The target is a C_GCAxxG_C_C family protein from a Clostridiales bacterium. Its site is a mostly helical surface with an adjoining loop, where hydrophobic side chains lie among amides and positively charged residues.

Target sequence: MNNVGKDVAMEVCCKYFEKDYNCCETVLLAFSELLGMESDIIPRIATPFGGGIHQRRHMCGALTGAIMAIGLRYGRSTPQGDREPVSERTGRIVEKFTEKYGSANCIEVLGFTPDDLEKVKRNKQQLRANICTPLIKQVAEWLWEELE

Starting minibinder, 71 residues: SRSHLSEEQLEEIERLEAQIDELEKEVYQAYEAMDSDDSEKSEEELRAEAKALKAEARELFSQVEEIEASN

A model of the two together, with the target as the first chain:
Amino acid sequence: MNNVGKDVAMEVCCKYFEKDYNCCETVLLAFSELLGMESDIIPRIATPFGGGIHQRRHMCGALTGAIMAIGLRYGRSTPQGDREPVSERTGRIVEKFTEKYGSANCIEVLGFTPDDLEKVKRNKQQLRANICTPLIKQVAEWLWEELE
Amino acid sequence: SRSHLSEEQLEEIERLEAQIDELEKEVYQAYEAMDSDDSEKSEEELRAEAKALKAEARELFSQVEEIEASN
């Protein structure tokens, strides 16, 4: 489809991630710009999702940021709104993520166990560069395909 | 954070970190192969390979930590 759009999405994500935004902030901020849906609450609402929800290394921030971006485009404003476009797209991206990486959780994606949180903290910059950046690019590609 | 380490200890950490970088590169090569129809390995085999490479890197991270903790 539009490969130039995918490459731009990946590049914008990398620029924000290099500026030390967390994974969730990075994805949401990049796609809010690409969708033309900037807002004063972005990326503020994504901040607590960093490091797998406040450094707990639970659900990956790239994945939660992607889910928020799906909500920007397809979310409902009332309980009567249609949930199917959000549900289908969210389901597909979560399934692709978990099938490829074996888990939705940051700790397992990084190759550690919950007992290793201090090791993750101590090695944050290397893990960001070597593991999280390529992962963010992959999520950006899947997200672009869902939002096109 | 490493100011207390000898030159020999710093060189060993550099070697371990280079090995970690290579293992992490191999992890992403395994993930990239999952997207390829040319791979002789199944997605299950590639995911298991990636998991094993990550565990190997985790062991090396622990060795770096041991050196950093020595006095």

All structures and binding outcomes here come from computation, not measurement. Residues numbered 99 and above belong to the target, and the lower numbers mentioned belong to the binder. The binder's first helix runs from target Q126 and N130 past P134 to K100. Its second crosses the loop at G111 and F112 and reaches K119 and R122. Each variant is made from and compared with the parent, the best design so far.

## Variant 1: Y28→M + S62→N

Binder Y28, in helix 1, rests on target P134, while S62, in helix 2, only grazes K119. Predicted binding is improved, and this becomes the parent. M28 reaches I131 as well as P134, and N62 hydrogen-bonds to K119. A flexible methionine may fit the hydrophobic patch better, though either substitution could supply the gain.

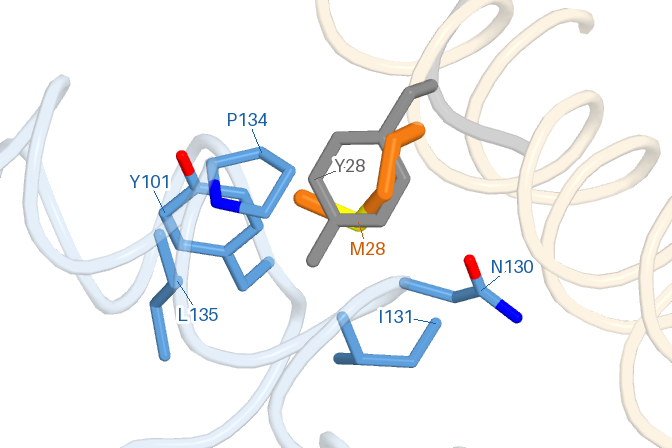
Y28→M, with the old side chain gray, the new one orange, and target residues including I131, P134 and L135 blue. Dashes in these pictures mark polar contacts in a single prediction; the text goes by what most predictions agree on, which may be fewer bonds.

## Variant 2: R58→Q + E65→V

In helix 2, R58 lies against target F112 and hydrogen-bonds to the G111 backbone, while E65 forms salt bridges with K119 and R122. The pair reduces predicted binding. Q58 keeps only the F112 contact, and V65 merely brushes R122, so the lost polar interactions probably account for the cost.

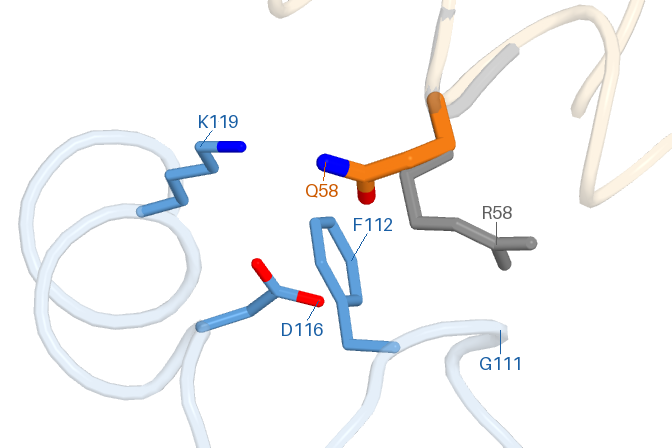
R58→Q beside target G111, F112, D116 and K119.

## Variant 3: F61→Y

Binder F61 projects from helix 2 among target F112, K119 and N123. With tyrosine, predicted binding is improved, and the substitution is carried forward. The ring keeps its neighbors and adds L127, suggesting that it fills this partly polar surface more fully.

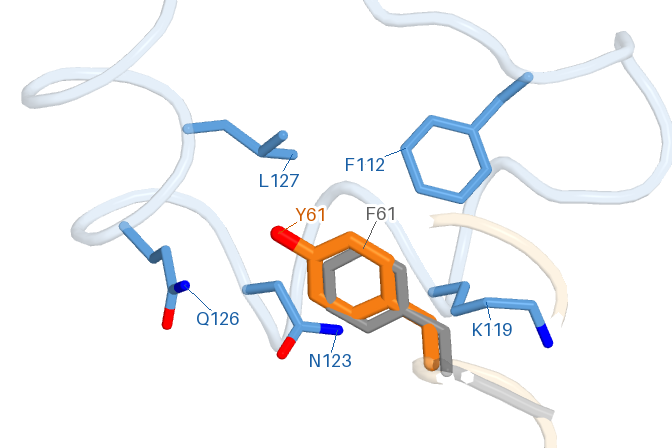
F61→Y among target F112, K119, N123, Q126 and L127.

## Variant 4: M34→H + K54→F

M34 in helix 1 leans on target K100. K54 in helix 2 sits against G111 and hydrogen-bonds to the E108 backbone. Predicted binding is greatly reduced, and the binder cannot be placed reliably. Phenylalanine has no donor for a backbone carbonyl, a plausible cause, although H34 may contribute.

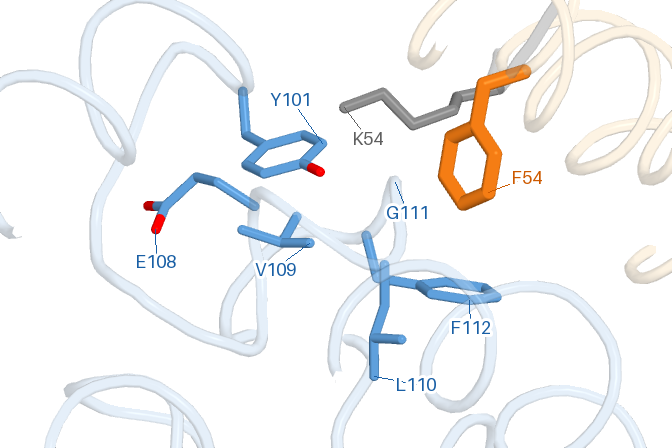
K54→F, overlaid on the parent's pose, near target Y101 and E108 through F112.

## Variant 5: E24→K + K54→R

Binder E24, in helix 1, hydrogen-bonds to target N130 and contacts I131, while K54 meets the E108 backbone and G111. Here predicted binding is sharply reduced, leaving no trustworthy complex to inspect. The charge reversal may be unwelcome, or arginine's broad tip may not fit where lysine's did.

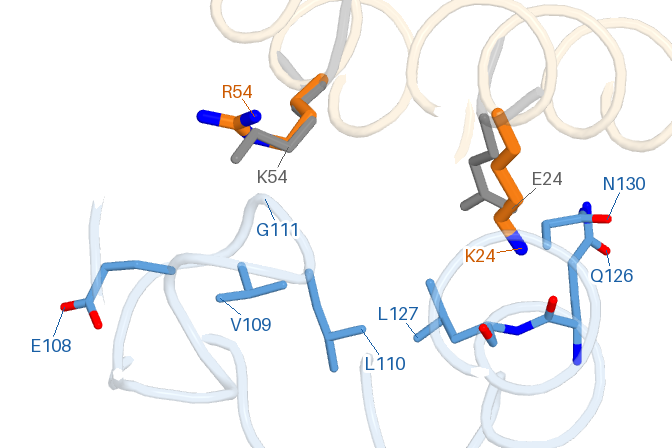
K54→R and E24→K, superimposed on the parent's pose, with target E108 through G111, Q126, L127 and N130.

## Variant 6: E32→V

E32, in helix 1, makes only glancing contact with target K100 and Q138. Predicted binding is greatly reduced. V32 still skims K100, and binder Y31 even gains a backbone hydrogen bond to that lysine, so the contacts do not explain the drop. Losing negative charge near K100 is one possibility.

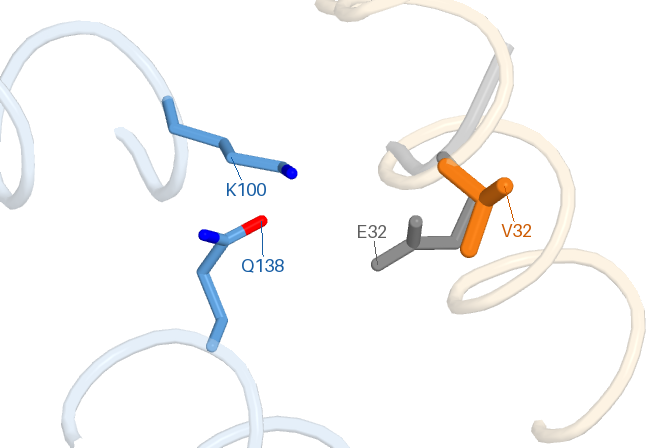
E32→V next to target K100 and Q138.

## Variant 7: E65→Q

Binder E65 pairs with the positive charges of target K119 and R122. The amide leaves predicted binding greatly reduced, with no dependable placement of the binder. Since glutamine keeps nearly the same shape, the missing charge is the likely cause.

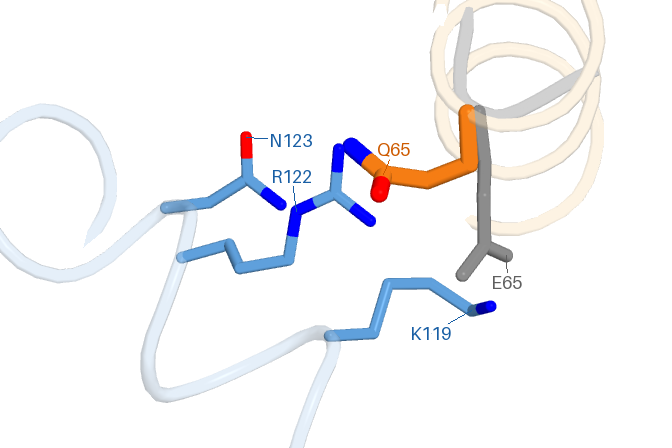
E65→Q, laid over the parent's pose, beside target K119, R122 and N123.

## Variant 8: I20→T + Y61→A

I20 in helix 1 touches target Q126, and Y61 nestles among F112, K119, N123 and L127. Predicted binding is reduced. T20 hardly reaches Q126, and A61 retains only F112. Binder E24 and K25 pick up contacts with Q126 and N130 respectively, apparently too little to replace the lost packing.

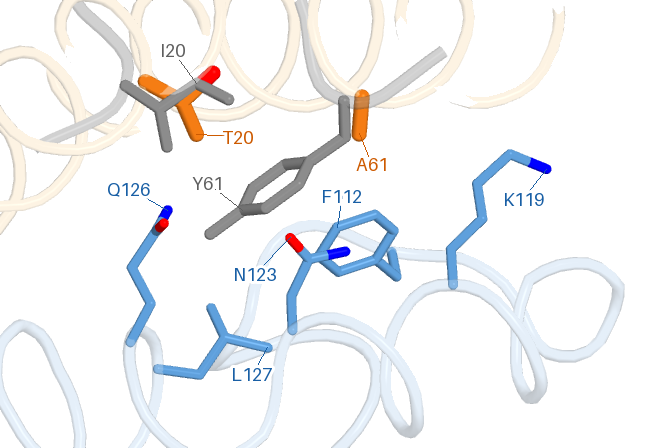
Y61→A and I20→T with target F112, K119, N123, Q126 and L127.

## Variant 9: E24→H + M34→W

Binder E24 engages target N130 and I131, and M34 lies along K100. With these rings in their place, predicted binding is reduced. H24 preserves the glutamate's contacts and W34 adds E99, but binder K54 loses its hydrogen bond to the E108 backbone. The added bulk may shift how the helices sit.

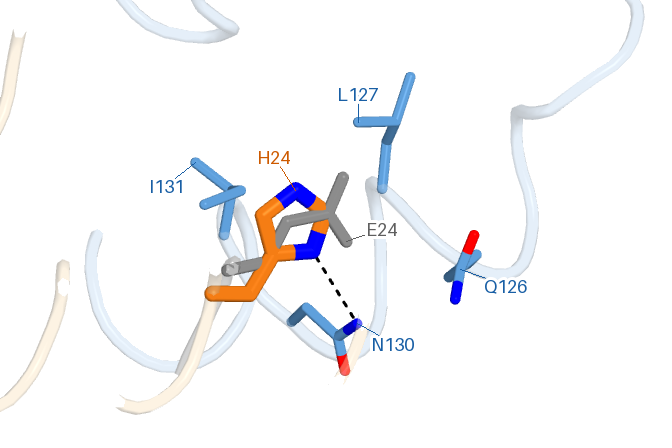
E24→H facing target Q126, L127, N130 and I131.

## Variant 10: E65→R

This substitution replaces the binder glutamate that bridges target K119 and R122. Predicted binding is severely reduced, and the bound arrangement becomes uncertain. Repulsion among positive side chains is a reasonable inference, consistent with the losses in the glutamine and valine variants, which also lacked the acid.

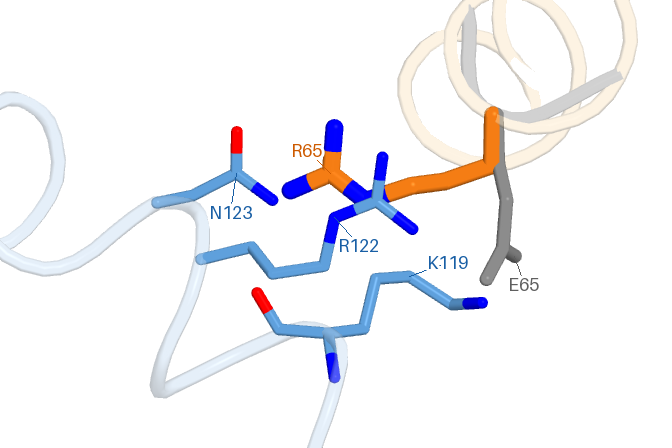
E65→R, mapped onto the parent's pose, near target K119, R122 and N123.

## Variant 11: K25→R + E32→D

In helix 1, K25 has no persistent target partner, and E32 sits at the fringe of K100 and Q138. Predicted binding is improved, and both substitutions pass into the parent. R25 remains unengaged, but D32 forms a salt bridge with K100, and binder E17 now touches Q126. The shorter acid probably positions its charge better, though it is never tested alone.

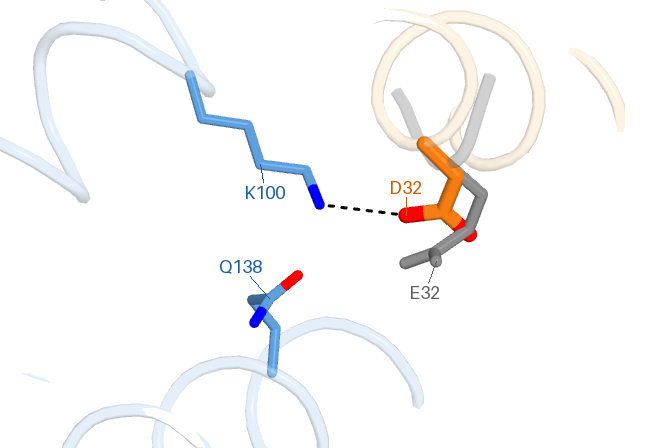
E32→D alongside target K100 and Q138.

## Variant 12: M28→D + N62→S

Binder M28 covers target I131 and P134, and N62 hydrogen-bonds to K119. The result is greatly reduced predicted binding. D28 holds only P134, S62 scarcely reaches K119, and the salt bridge from D32 to K100 disappears. A carboxylate against a hydrophobic patch is likely costly, on top of the lost hydrogen bond.

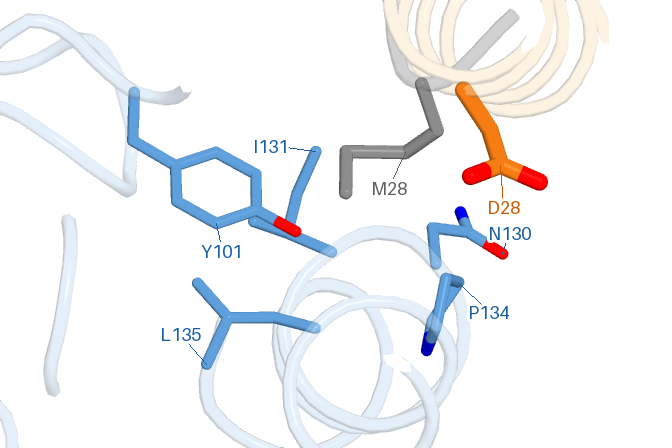
M28→D against target Y101, N130, I131, P134 and L135.

## Variant 13: D35→L + R47→K

D35 in helix 1 forms a salt bridge with target K100, and R47 in helix 2 hydrogen-bonds to the E99 backbone. Predicted binding is strongly reduced, and no convincing complex emerges. Leucine cannot pair with a charge, and lysine may fall short of the backbone; either could loosen this end of the interface.

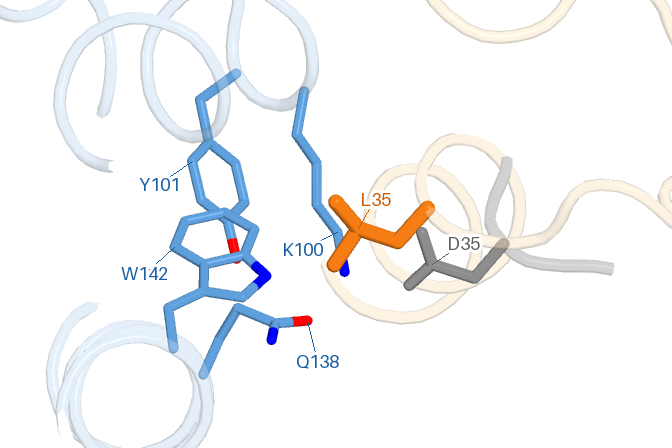
D35→L, overlaid on the parent's pose, with target K100, Y101, Q138 and W142.

## Variant 14: E24→N + V27→I

Binder E24 hydrogen-bonds to target N130 and rests on I131, which nearby V27 just brushes. This combination greatly reduces predicted binding. N24 keeps the packing but loses the hydrogen bond, I27 finds no lasting partner, and Y61 slips from Q126 and L127. Asparagine may simply be too short here.

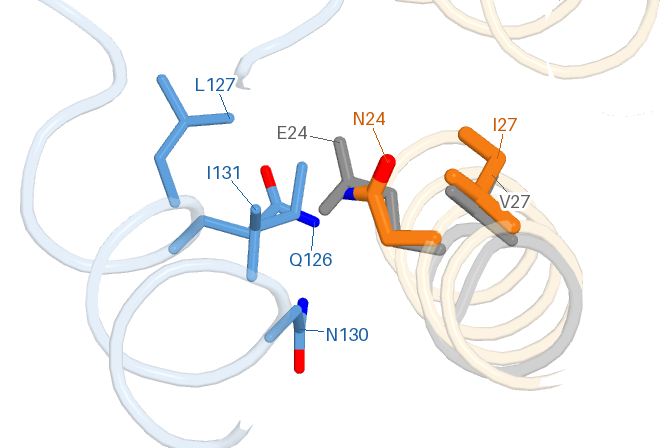
E24→N and V27→I opposite target Q126, L127, N130 and I131.

## Variant 15: E24→Q + R58→K

Binder E24 meets target N130 and I131, while R58 contacts F112 and the G111 backbone. Predicted binding is improved, giving a new parent. Q24 has glutamate's reach and preserves the N130 hydrogen bond. K58 stays on F112 but trades the backbone bond for a salt bridge with D116, and Y61 gives up L127 while gaining K119 packing and a hydrogen bond to Q126. The new charge pair is an attractive explanation, but the substitutions' effects cannot be separated.

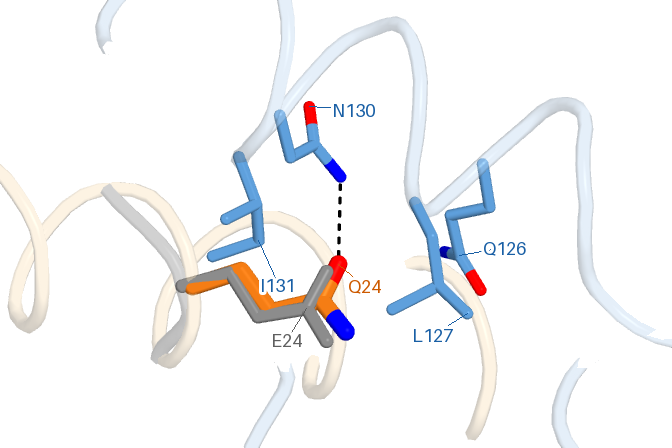
E24→Q beside target Q126, L127, N130 and I131.

## Variant 16: I20→L + K54→V

Binder I20 rests against target Q126, and K54 lies over G111, donating hydrogen bonds to the backbone of E108 and V109. Predicted binding is greatly reduced, and the binder's position is unresolved. Valine cannot make those bonds, which seems a likelier cause than the conservative change to leucine.

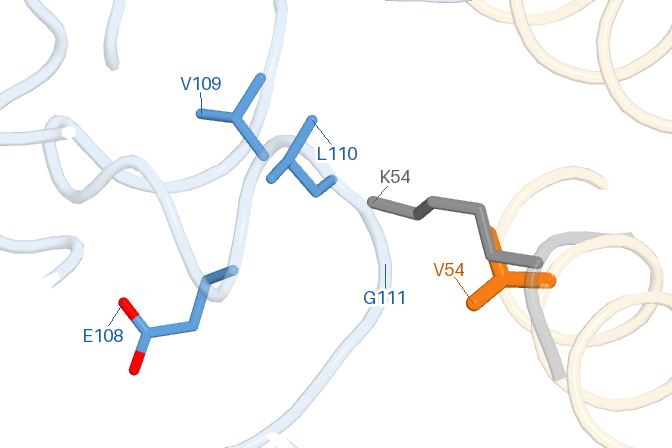
K54→V near target E108, V109, L110 and G111.

## Variant 17: Y61→F + N62→D

Binder Y61 sits among target F112, K119 and N123 and hydrogen-bonds to Q126, while N62 hydrogen-bonds to K119. Predicted binding is reduced. D62 does form a salt bridge with K119, but F61 cannot hydrogen-bond to Q126, and E65 loses its packing against K119. The missing hydroxyl may outweigh the added charge pair.

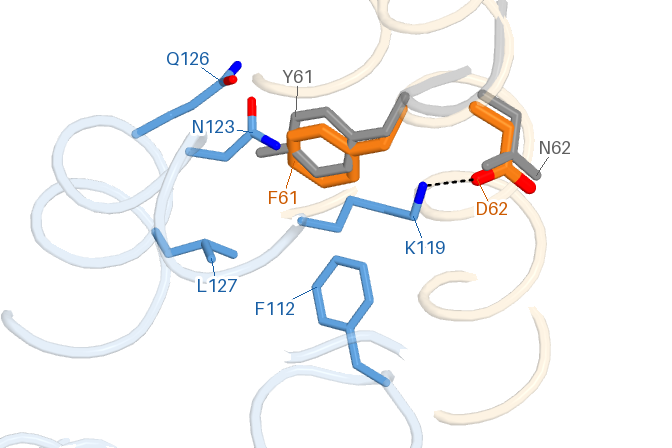
Y61→F and N62→D among target F112, K119, N123, Q126 and L127.

## Variant 18: I20→M + Y61→F

Binder I20 and Y61 both touch target Q126, with the tyrosine also hydrogen-bonding to it and contacting F112, K119 and N123. Together the substitutions reduce predicted binding. M20 keeps the Q126 contact, while F61 leaves F112 and Q126 and lies against K119, R122 and N123. The hydroxyl may help hold the ring in place.

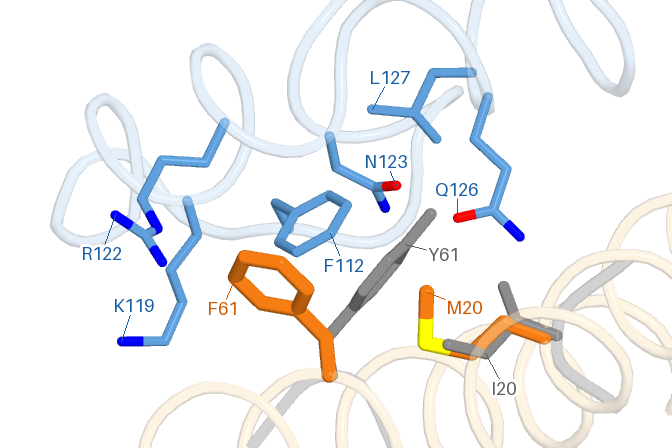
Y61→F and I20→M with target F112, K119, R122, N123, Q126 and L127.

## The resulting design and what the target favors

The best design is variant 15, which carries E24→Q + K25→R + Y28→M + E32→D + R58→K + F61→Y + S62→N. Its predicted binding is greatly improved over the start, and its interface is modelled with confidence.

Final sequence: SRSHLSEEQLEEIERLEAQIDELQREVMQAYDAMDSDDSEKSEEELRAEAKALKAEAKELYNQVEEIEASN

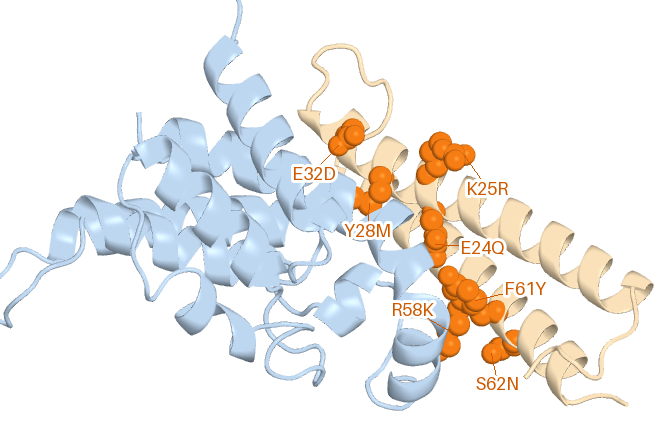
The whole final complex, with the target pale blue, the binder pale orange, and side chains that differ from the start as orange spheres.

On binder helix 1, the predictions favor a flexible hydrophobic residue, methionine, at position 28 against target I131, P134 and L135. Position 24 suits glutamine or glutamate, long enough to hydrogen-bond to N130. Around target K100, they favor aspartates at 32 and 35, with Y31 and M34 packed alongside.

On helix 2, they favor tyrosine at 61, between target F112 and Q126, and glutamate at 65, facing K119 and R122; single substitutions support both choices. R47 and K54 serve as donors to the target backbone, K58 pairs with D116, and N62 hydrogen-bonds to K119, although the evidence for these comes only from paired substitutions.

The predictions argue against removing the acids that face the target's lysines, placing charge on its hydrophobic patch, or stripping the ring or hydroxyl from position 61. Every variant that replaces K54 also fares very poorly. Even conservative changes deserve care, because this surface appears to select for a side chain's reach as well as its chemistry.